# Side-chain edits in a minibinder against a bacterial HIT family protein

The target was a bacterial HIT family protein.

Target sequence: MTPCVFCELIAGRLDKGLVEETGLTLTLVNIRQFEVGQVLVIPRRHAPTILDITDEESCAVMDAVRRVSAALVKVYSPDGITLYNNNGAASLQEVPHFHMHVVPRRKNGTWGAGPPHIAALERRSQNILDKVQVDIEREHEIADEIRVAL

Starting binder sequence: MKLSRKRRREIRRFGRKLRRQARRKGRKSGNPKKARRYRRHAEQIFEFALKNPLQDLDLVERQTRL

Predicted complex (target, then binder):
């Protein structure tokens, strides 16, 4: 598939809840808010997986993850932060553009406490997926909240 | 690559669905700026679907919430 949804977001051809933009990365609100504040950190270059990003890109991604994690703490006072990243079909990577999830976990949240892979299994119903998916206006609202805390 | 007539109809139907959703959300919001953002976003999603005419439209919709 030549066009990639993240590449379209990066190019500005699709609207997005943008939190931060740097020379090597974007941080944007995830379309599904299993916990309010869940974001993605992605490299600007189309790199499909962890095996494709450069040393410089990996450092830039983790630097952005650190900054946005601190912002999430300020805004949401989470009980924990989960980082995860899926690479390849067996890991259920849906978009072949490397993206790191940053999730501000809450004991009483949709995923709640405990290991994220178990929480994800317990919350896979279509009703929950529909409930946590947000529209473009809500993405911008969440992005604005996080951005002012960077 | 040349698109089939069936596929072109599917993409146009998807675009009409997006526009209806955007109009509904815009009316519900009661806010002209939000209404314009919903409309613009619907057009952007439609344009993305046109660039990926062989891609599953359910997948496009999952990746581009209106």
């Amino acid at each position: 598939m030549t066009p990639c949804v993240f590449c379209e977001l990066i190019a500005g051809r699709l609207d997005k809840g943008l939190v931060e933009e740097t020379g090597l990365t974007l941080t944007l609100v995830n379309i599904r808010q299993f916990e309010v504040g869940q974001v993605l950190v992605i490299p600007r270059r189309h790199a499909p997986t962890i095996l494709d990003i450069t040393d410089e890109e990996s450092c830039a991604v983790m630097d952005a993850v650190r900054r946005v994690s601190a912002a999430l703490v300020k805004v949401y006072s989470p009980d924990g932060i989960t980082l995860y990243n899926n690479n390849g079909a067996a890991s259920l990577q849906e978009v072949p553009h490397f993206h790191m999830h940053v999730v501000p976990r809450r004991k009483n949240g949709t995923w709640g406490a405990g290991p994220p892979h178990i929480a994800a299994l317990e919350r896979r119903s279509q009703n929950i997926l529909d409930k946590v998916q947000v529209d473009i206006e809500r993405e911008h609202e969440i992005a604005d909240e996080i951005r002012v805390a960077l | 690559m040349k698109l089939s007539r069936k596929r072109r109809r599917e993409i146009r139907r998807f675009g009409r669905k997006l526009r209806r959703q955007a109009r509904r959300k815009g009316r519900k919001s009661g806010n002209p700026k939000k209404a314009r953002r919903y409309r613009r976003h619907a057009e952007q999603i439609f344009e993305f679907a046109l660039k990926n005419p062989l891609q599953d439209l359910d997948l496009v919709e999952r990746q581009t919430r209106l």

All structures and effects on binding were predicted by computer rather than measured.

## The loop after helix 2 and the binder's tail

The first variant, with the binder edits K51R and N52F, ranked higher than the starting design and became the baseline. At the end of helix 2, Arg51 kept the salt bridge to target Glu8 and added packing against target Arg13, despite their like charges. In the adjoining loop, Asn52 had touched only target Pro3, whereas Phe52 also covered Met1 and Thr2. Broader packing may have helped, but neither edit was tested alone.

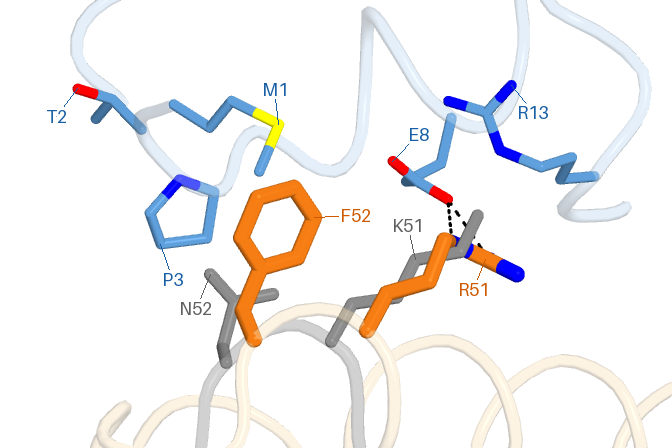
K51R and N52F, with old side chains in gray, new ones in orange, and target Met1, Thr2, Pro3, Glu8 and Arg13 in blue. These views use one predicted model apiece and draw its polar contacts as dashes; only those that persist from model to model count as bonds in the text.

Combining I45W with R65A gave a far lower ranking than this baseline. Ile45 had only grazed target Leu14, and the larger Trp45 rested against both Val5 and Leu14. In the binder's tail, however, alanine gave up Arg65's packing against target Ile31 and Gln133. That loss, or the bulk of tryptophan, may have outweighed the added contact.

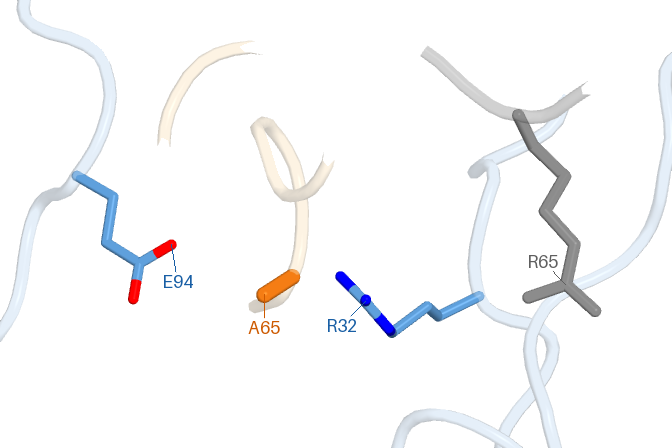
R65A near target Arg32 and Glu94, with the old binder superimposed on the new pose.

The Y38F and R65E variant also ranked far lower. Phe38 preserved the packing against target Asp135, Ile136 and Glu137, but lacked the hydroxyl through which Tyr38 had hydrogen-bonded to Asp135. Binder Lys25 lost its salt bridge to the same aspartate. Although Glu65 hydrogen-bonded to target Gln133, its negative charge may have suited this acidic region poorly.

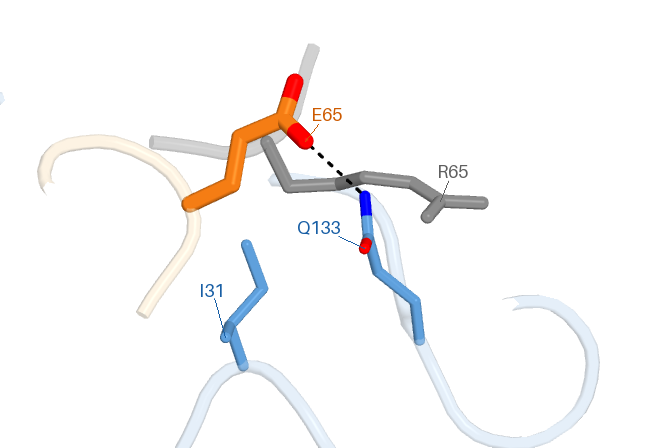
R65E beside target Ile31 and Gln133, with the old binder superimposed on the new pose.

## Along helix 2

With K34L and R37H, the design fell far below the baseline. Leu34 still lay against target Glu137, but His37 lost arginine's salt bridge to that residue and its packing against target His140, instead hydrogen-bonding to Asp15. Binder Tyr38 also lost contact with target Asp135. Removing positive charge opposite an acidic surface was a plausible cause.

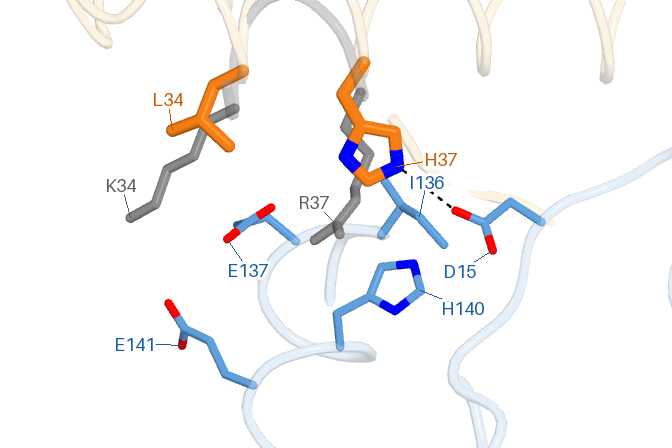
K34L and R37H among target Asp15, Ile136, Glu137, His140 and Glu141.

H41R, paired with the reversion F52N, ranked far lower as well. Like histidine, Arg41 hydrogen-bonded to the backbone of target Asp15 and touched Ile136. Asn52 gave up target Met1 and Thr2, while binder Arg37 lost its packing against target Ile136. These modest changes did not clearly explain so large a drop.

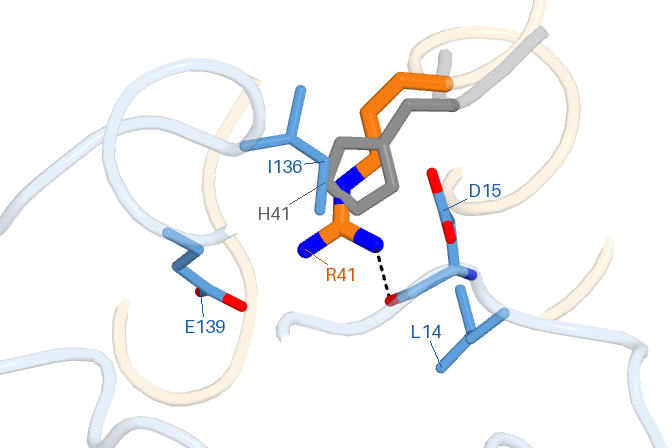
H41R near target Leu14, Asp15 and Ile136.

K34R and L59Q left the ranking essentially unchanged and were not kept. Lys34 had simply rested against target Glu137, whereas Arg34 formed salt bridges with Glu137 and Glu141. In helix 3, Gln59 brushed target Glu94, where leucine had made no lasting contact. Exposed salt bridges often add little because water competes for the charges, which may have applied here.

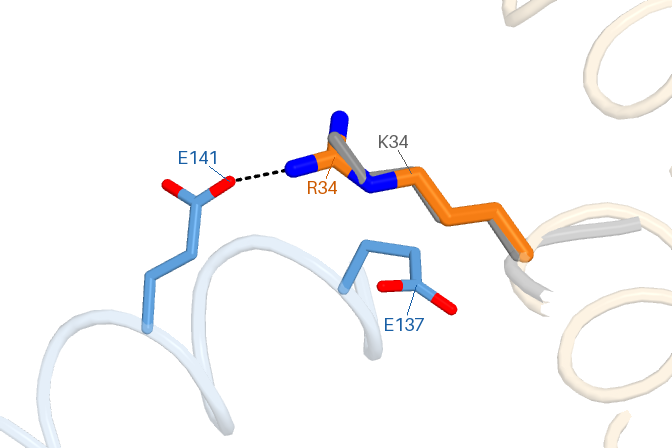
K34R opposite target Glu137 and Glu141.

A variant carrying F52W and R65L ranked lower. Despite its larger ring, Trp52 lost target Met1, retaining Thr2 and Pro3, and nearby binder residues Arg51 and Gln55 lost packing too. Leu65 kept contact with target Gln133 but not Ile31. Thinner packing at either site could have accounted for the decline.

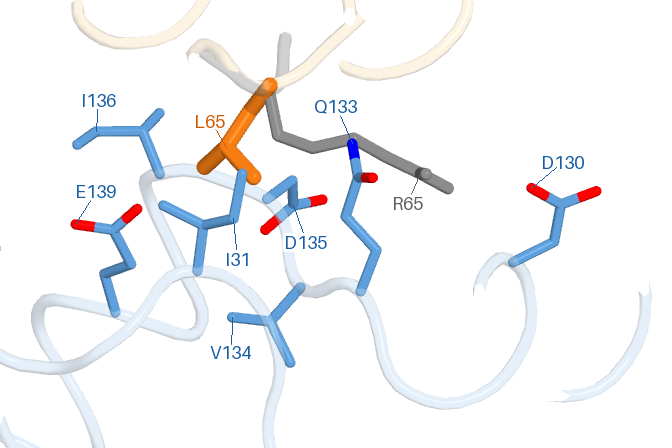
R65L near target Ile31, Gln133, Val134 and Asp135.

The ranking was also lower after R37E and L66F. The charge reversal replaced Arg37's salt bridge to target Glu137 with a probably repulsive pairing of carboxylates, and removed packing against target Ile136 and His140. Phe66, like the leucine before it, only skimmed the surface around target Asp135.

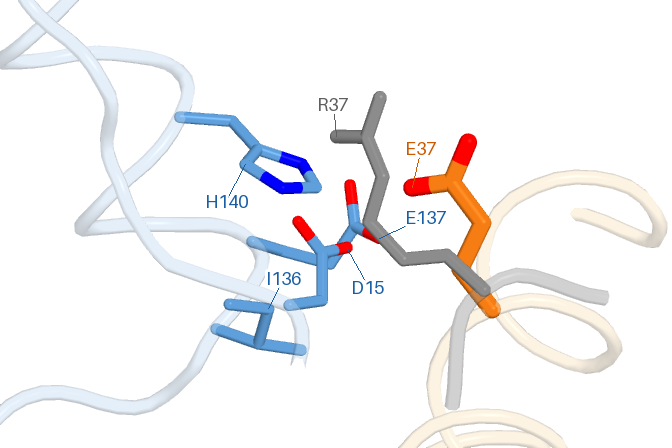
R37E beside target Asp15, Ile136, Glu137 and His140.

R40L with F48N ranked far lower. No reliable binding pose emerged, so the new contacts were unknown. In the baseline, Arg40 had scarcely reached target Asp15, whereas Phe48 had lain across target Pro3, Val5 and Glu8. Putting a small polar amide on this largely nonpolar patch was the likelier cause, although the edits were not separated.

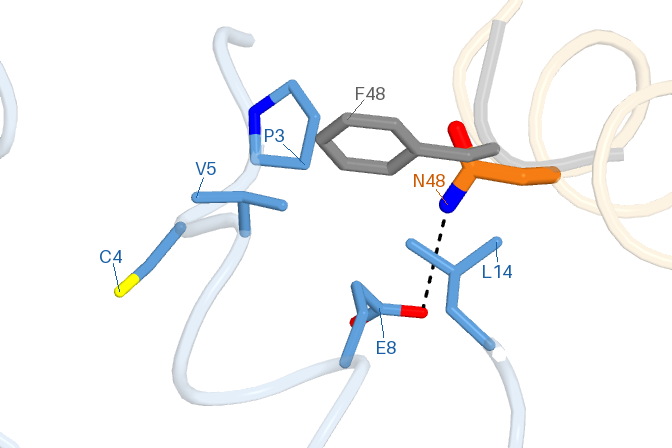
F48N with target Pro3, Cys4, Val5, Glu8 and Leu14.

## Helix 3 and the tail

Together, R62K and T64F lowered the ranking. Thr64 had made only glancing contacts, and Phe64 settled against target Val5 and Leu14. Lys62 gained a backbone hydrogen bond to target Gln133 but lost Arg62's salt bridge to target Glu94, while binder Gln63 left target Val95. These losses may have outweighed the extra hydrophobic packing.

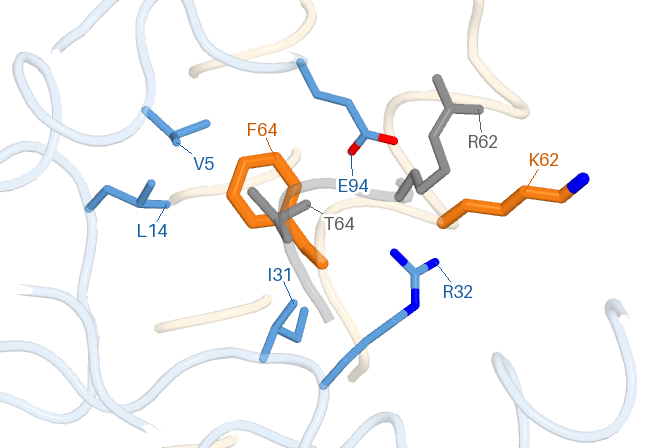
R62K and T64F near target Val5, Leu14, Ile31, Arg32 and Glu94.

The F52N and R65F variant likewise ranked below the baseline. Asn52 again touched only target Pro3. Phe65 lost arginine's packing and merely brushed target Gln133 and Val134, although binder Leu66 took over the contact with target Ile31. A rigid ring was perhaps a poor substitute for a long, flexible, charged side chain.

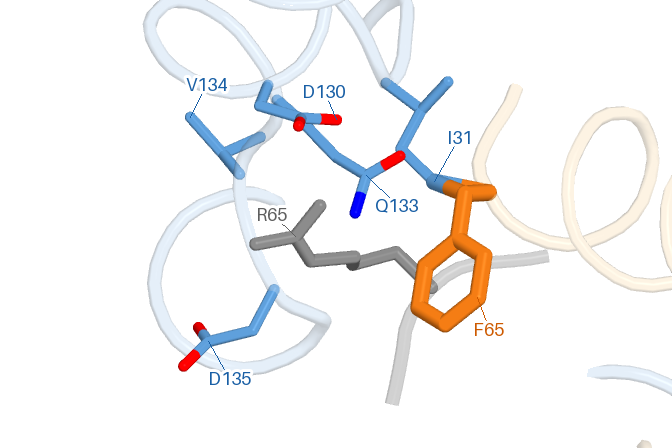
R65F near target Ile31, Gln133 and Val134.

## The middle of helix 2 and the following loop

Y38K and Q44N produced a far lower ranking. The variant could not be placed on the target with confidence, leaving only the old contacts as clues. Tyr38 had supplied a ring and a hydrogen bond at target Asp135. Gln44 had lain against target Arg13 and Leu14 and hydrogen-bonded to the Asp15 backbone, which the shorter asparagine might not reach.

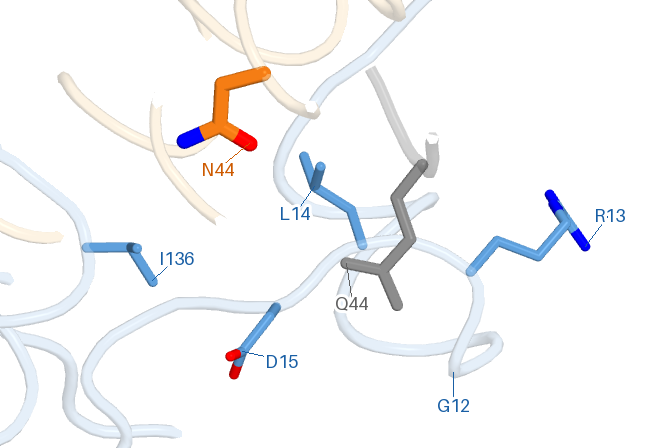
Q44N near target Arg13, Leu14 and Asp15, with the variant superimposed on the earlier pose.

F52Y and L66V produced a higher ranking, and both were carried into the new baseline. Tyr52 kept target Met1 and Pro3 but lost Thr2, and Val66 made only faint contact, so the edited side chains did not explain the gain. Elsewhere, binder His41 gained packing against target Leu14, and binder Glu61 and Arg62 formed backbone hydrogen bonds to target Gln133 and Arg32, respectively. The benefit may have come indirectly, through better seating of helix 3.

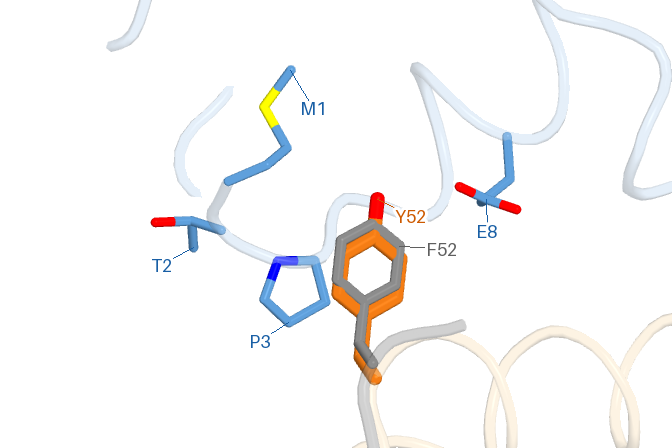
F52Y beside target Met1, Thr2, Pro3 and Glu8.

A49V with Y52N ranked about level with the new baseline, which was retained. Neither alanine nor valine at binder position 49 made lasting contact with the target. Asn52 lost target Met1, while binder Arg51 regained packing against target Arg13. Unless Val49 compensated, the ring at position 52 contributed little in this setting.

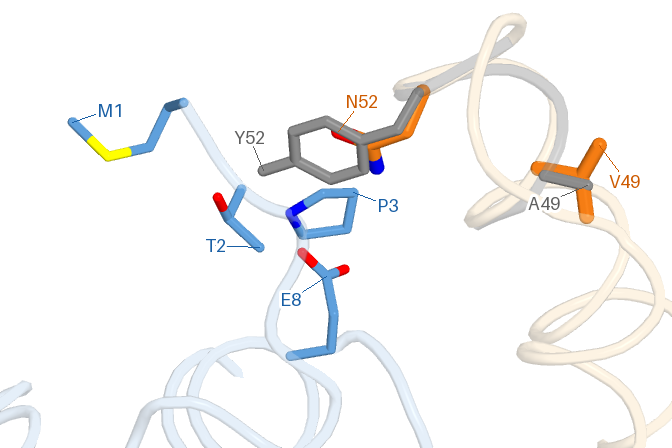
A49V and Y52N with target Met1, Thr2, Pro3 and Glu8.

## The binder's C-terminal segment

Introducing R65T and V66K moved the design lower. In the baseline, Arg65 ran along target Gln133, Val134 and Asp135, hydrogen-bonding to Gln133 and, backbone to backbone, to Ile136. Thr65 made only a backbone hydrogen bond to target Gln133, and binder Lys25 lost its salt bridge. Lys66 paired with target Asp130 and contacted Gln133, apparently without making up the difference.

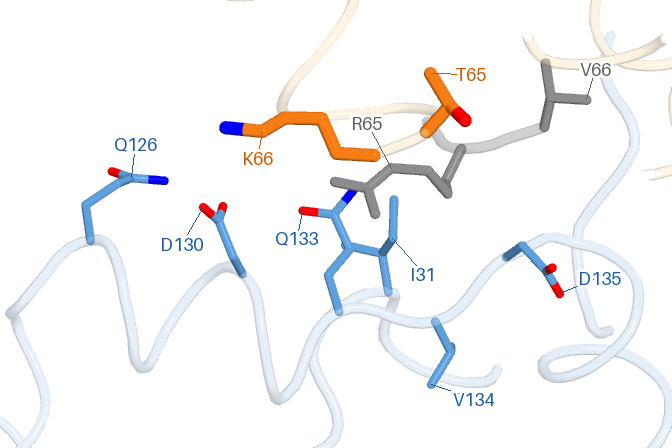
R65T and V66K near target Asp130, Gln133, Val134 and Asp135.

The Y38L and R65H variant ranked lower too. Leu38 still touched target Asp135, but lost tyrosine's hydrogen bond and its packing against target Ile136 and Glu137. His65 replaced arginine's extensive contacts with light ones at target Ile31 and Val134. Both edits withdrew contacts from the same stretch of the target, so either could have been responsible.

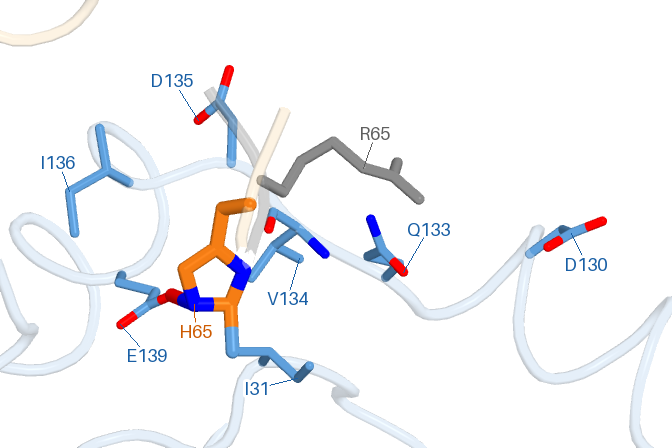
R65H near target Ile31, Gln133, Val134 and Asp135.

R62N and R65M placed the design far below the baseline. Asn62 lost the salt bridge to target Glu94 and the backbone hydrogen bond to target Arg32. Met65 left the target's Gln133–Ile136 stretch and only grazed Glu94 and Val95. The pose shifted, and binder Lys25 and His41 also lost contacts, suggesting that one or both arginines had helped orient the binder.

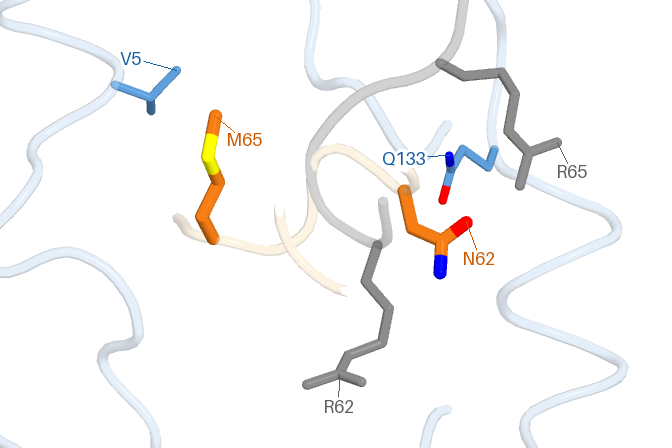
R62N and R65M with target Val5 and Gln133, the old binder superimposed on the new pose.

## The whole interface

The best design carried K51R, N52Y and L66V relative to the start. It ranked far higher than the starting design, and its interface was predicted with confidence.

Final binder sequence: MKLSRKRRREIRRFGRKLRRQARRKGRKSGNPKKARRYRRHAEQIFEFALRYPLQDLDLVERQTRV

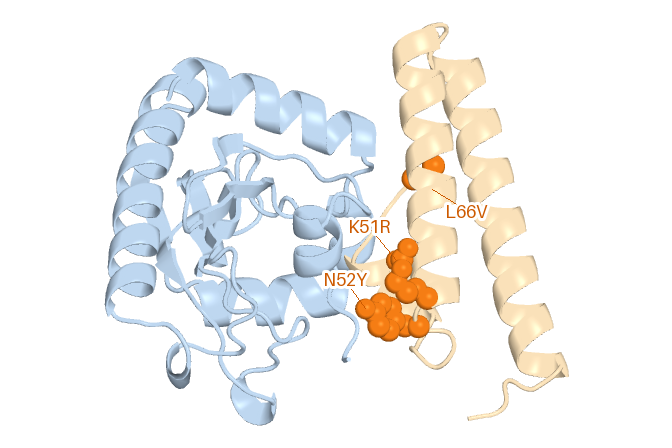
The final complex, with the target in pale blue, the binder in pale orange and the side chains changed by K51R, N52Y and L66V as orange spheres.

Because the edits came in pairs, preferences at single positions remain inferences. Along binder helix 2, the predictions favor positively charged Arg37 opposite target Glu137, the ring and hydroxyl of Tyr38 at target Asp135, and nonpolar Phe48 over target Pro3 and Val5. They also favor keeping the polar binder residues His41 and Gln44 beside target Leu14 and Asp15.

Near the binder's C-terminus, they favor long, positive side chains: Arg62 at target Glu94, and Arg65 along target Gln133–Ile136. Every variant that replaced Arg65 ranked lower. Binder Arg51, Tyr52 and Val66 accompanied the gains, although the need for a ring at position 52 was uncertain.

For predicted binding, the changes to avoid are placing acidic residues near target Asp135 and Glu137, removing the rings at binder positions 38 and 48, and trading established arginine contacts for hydrophobic bulk elsewhere.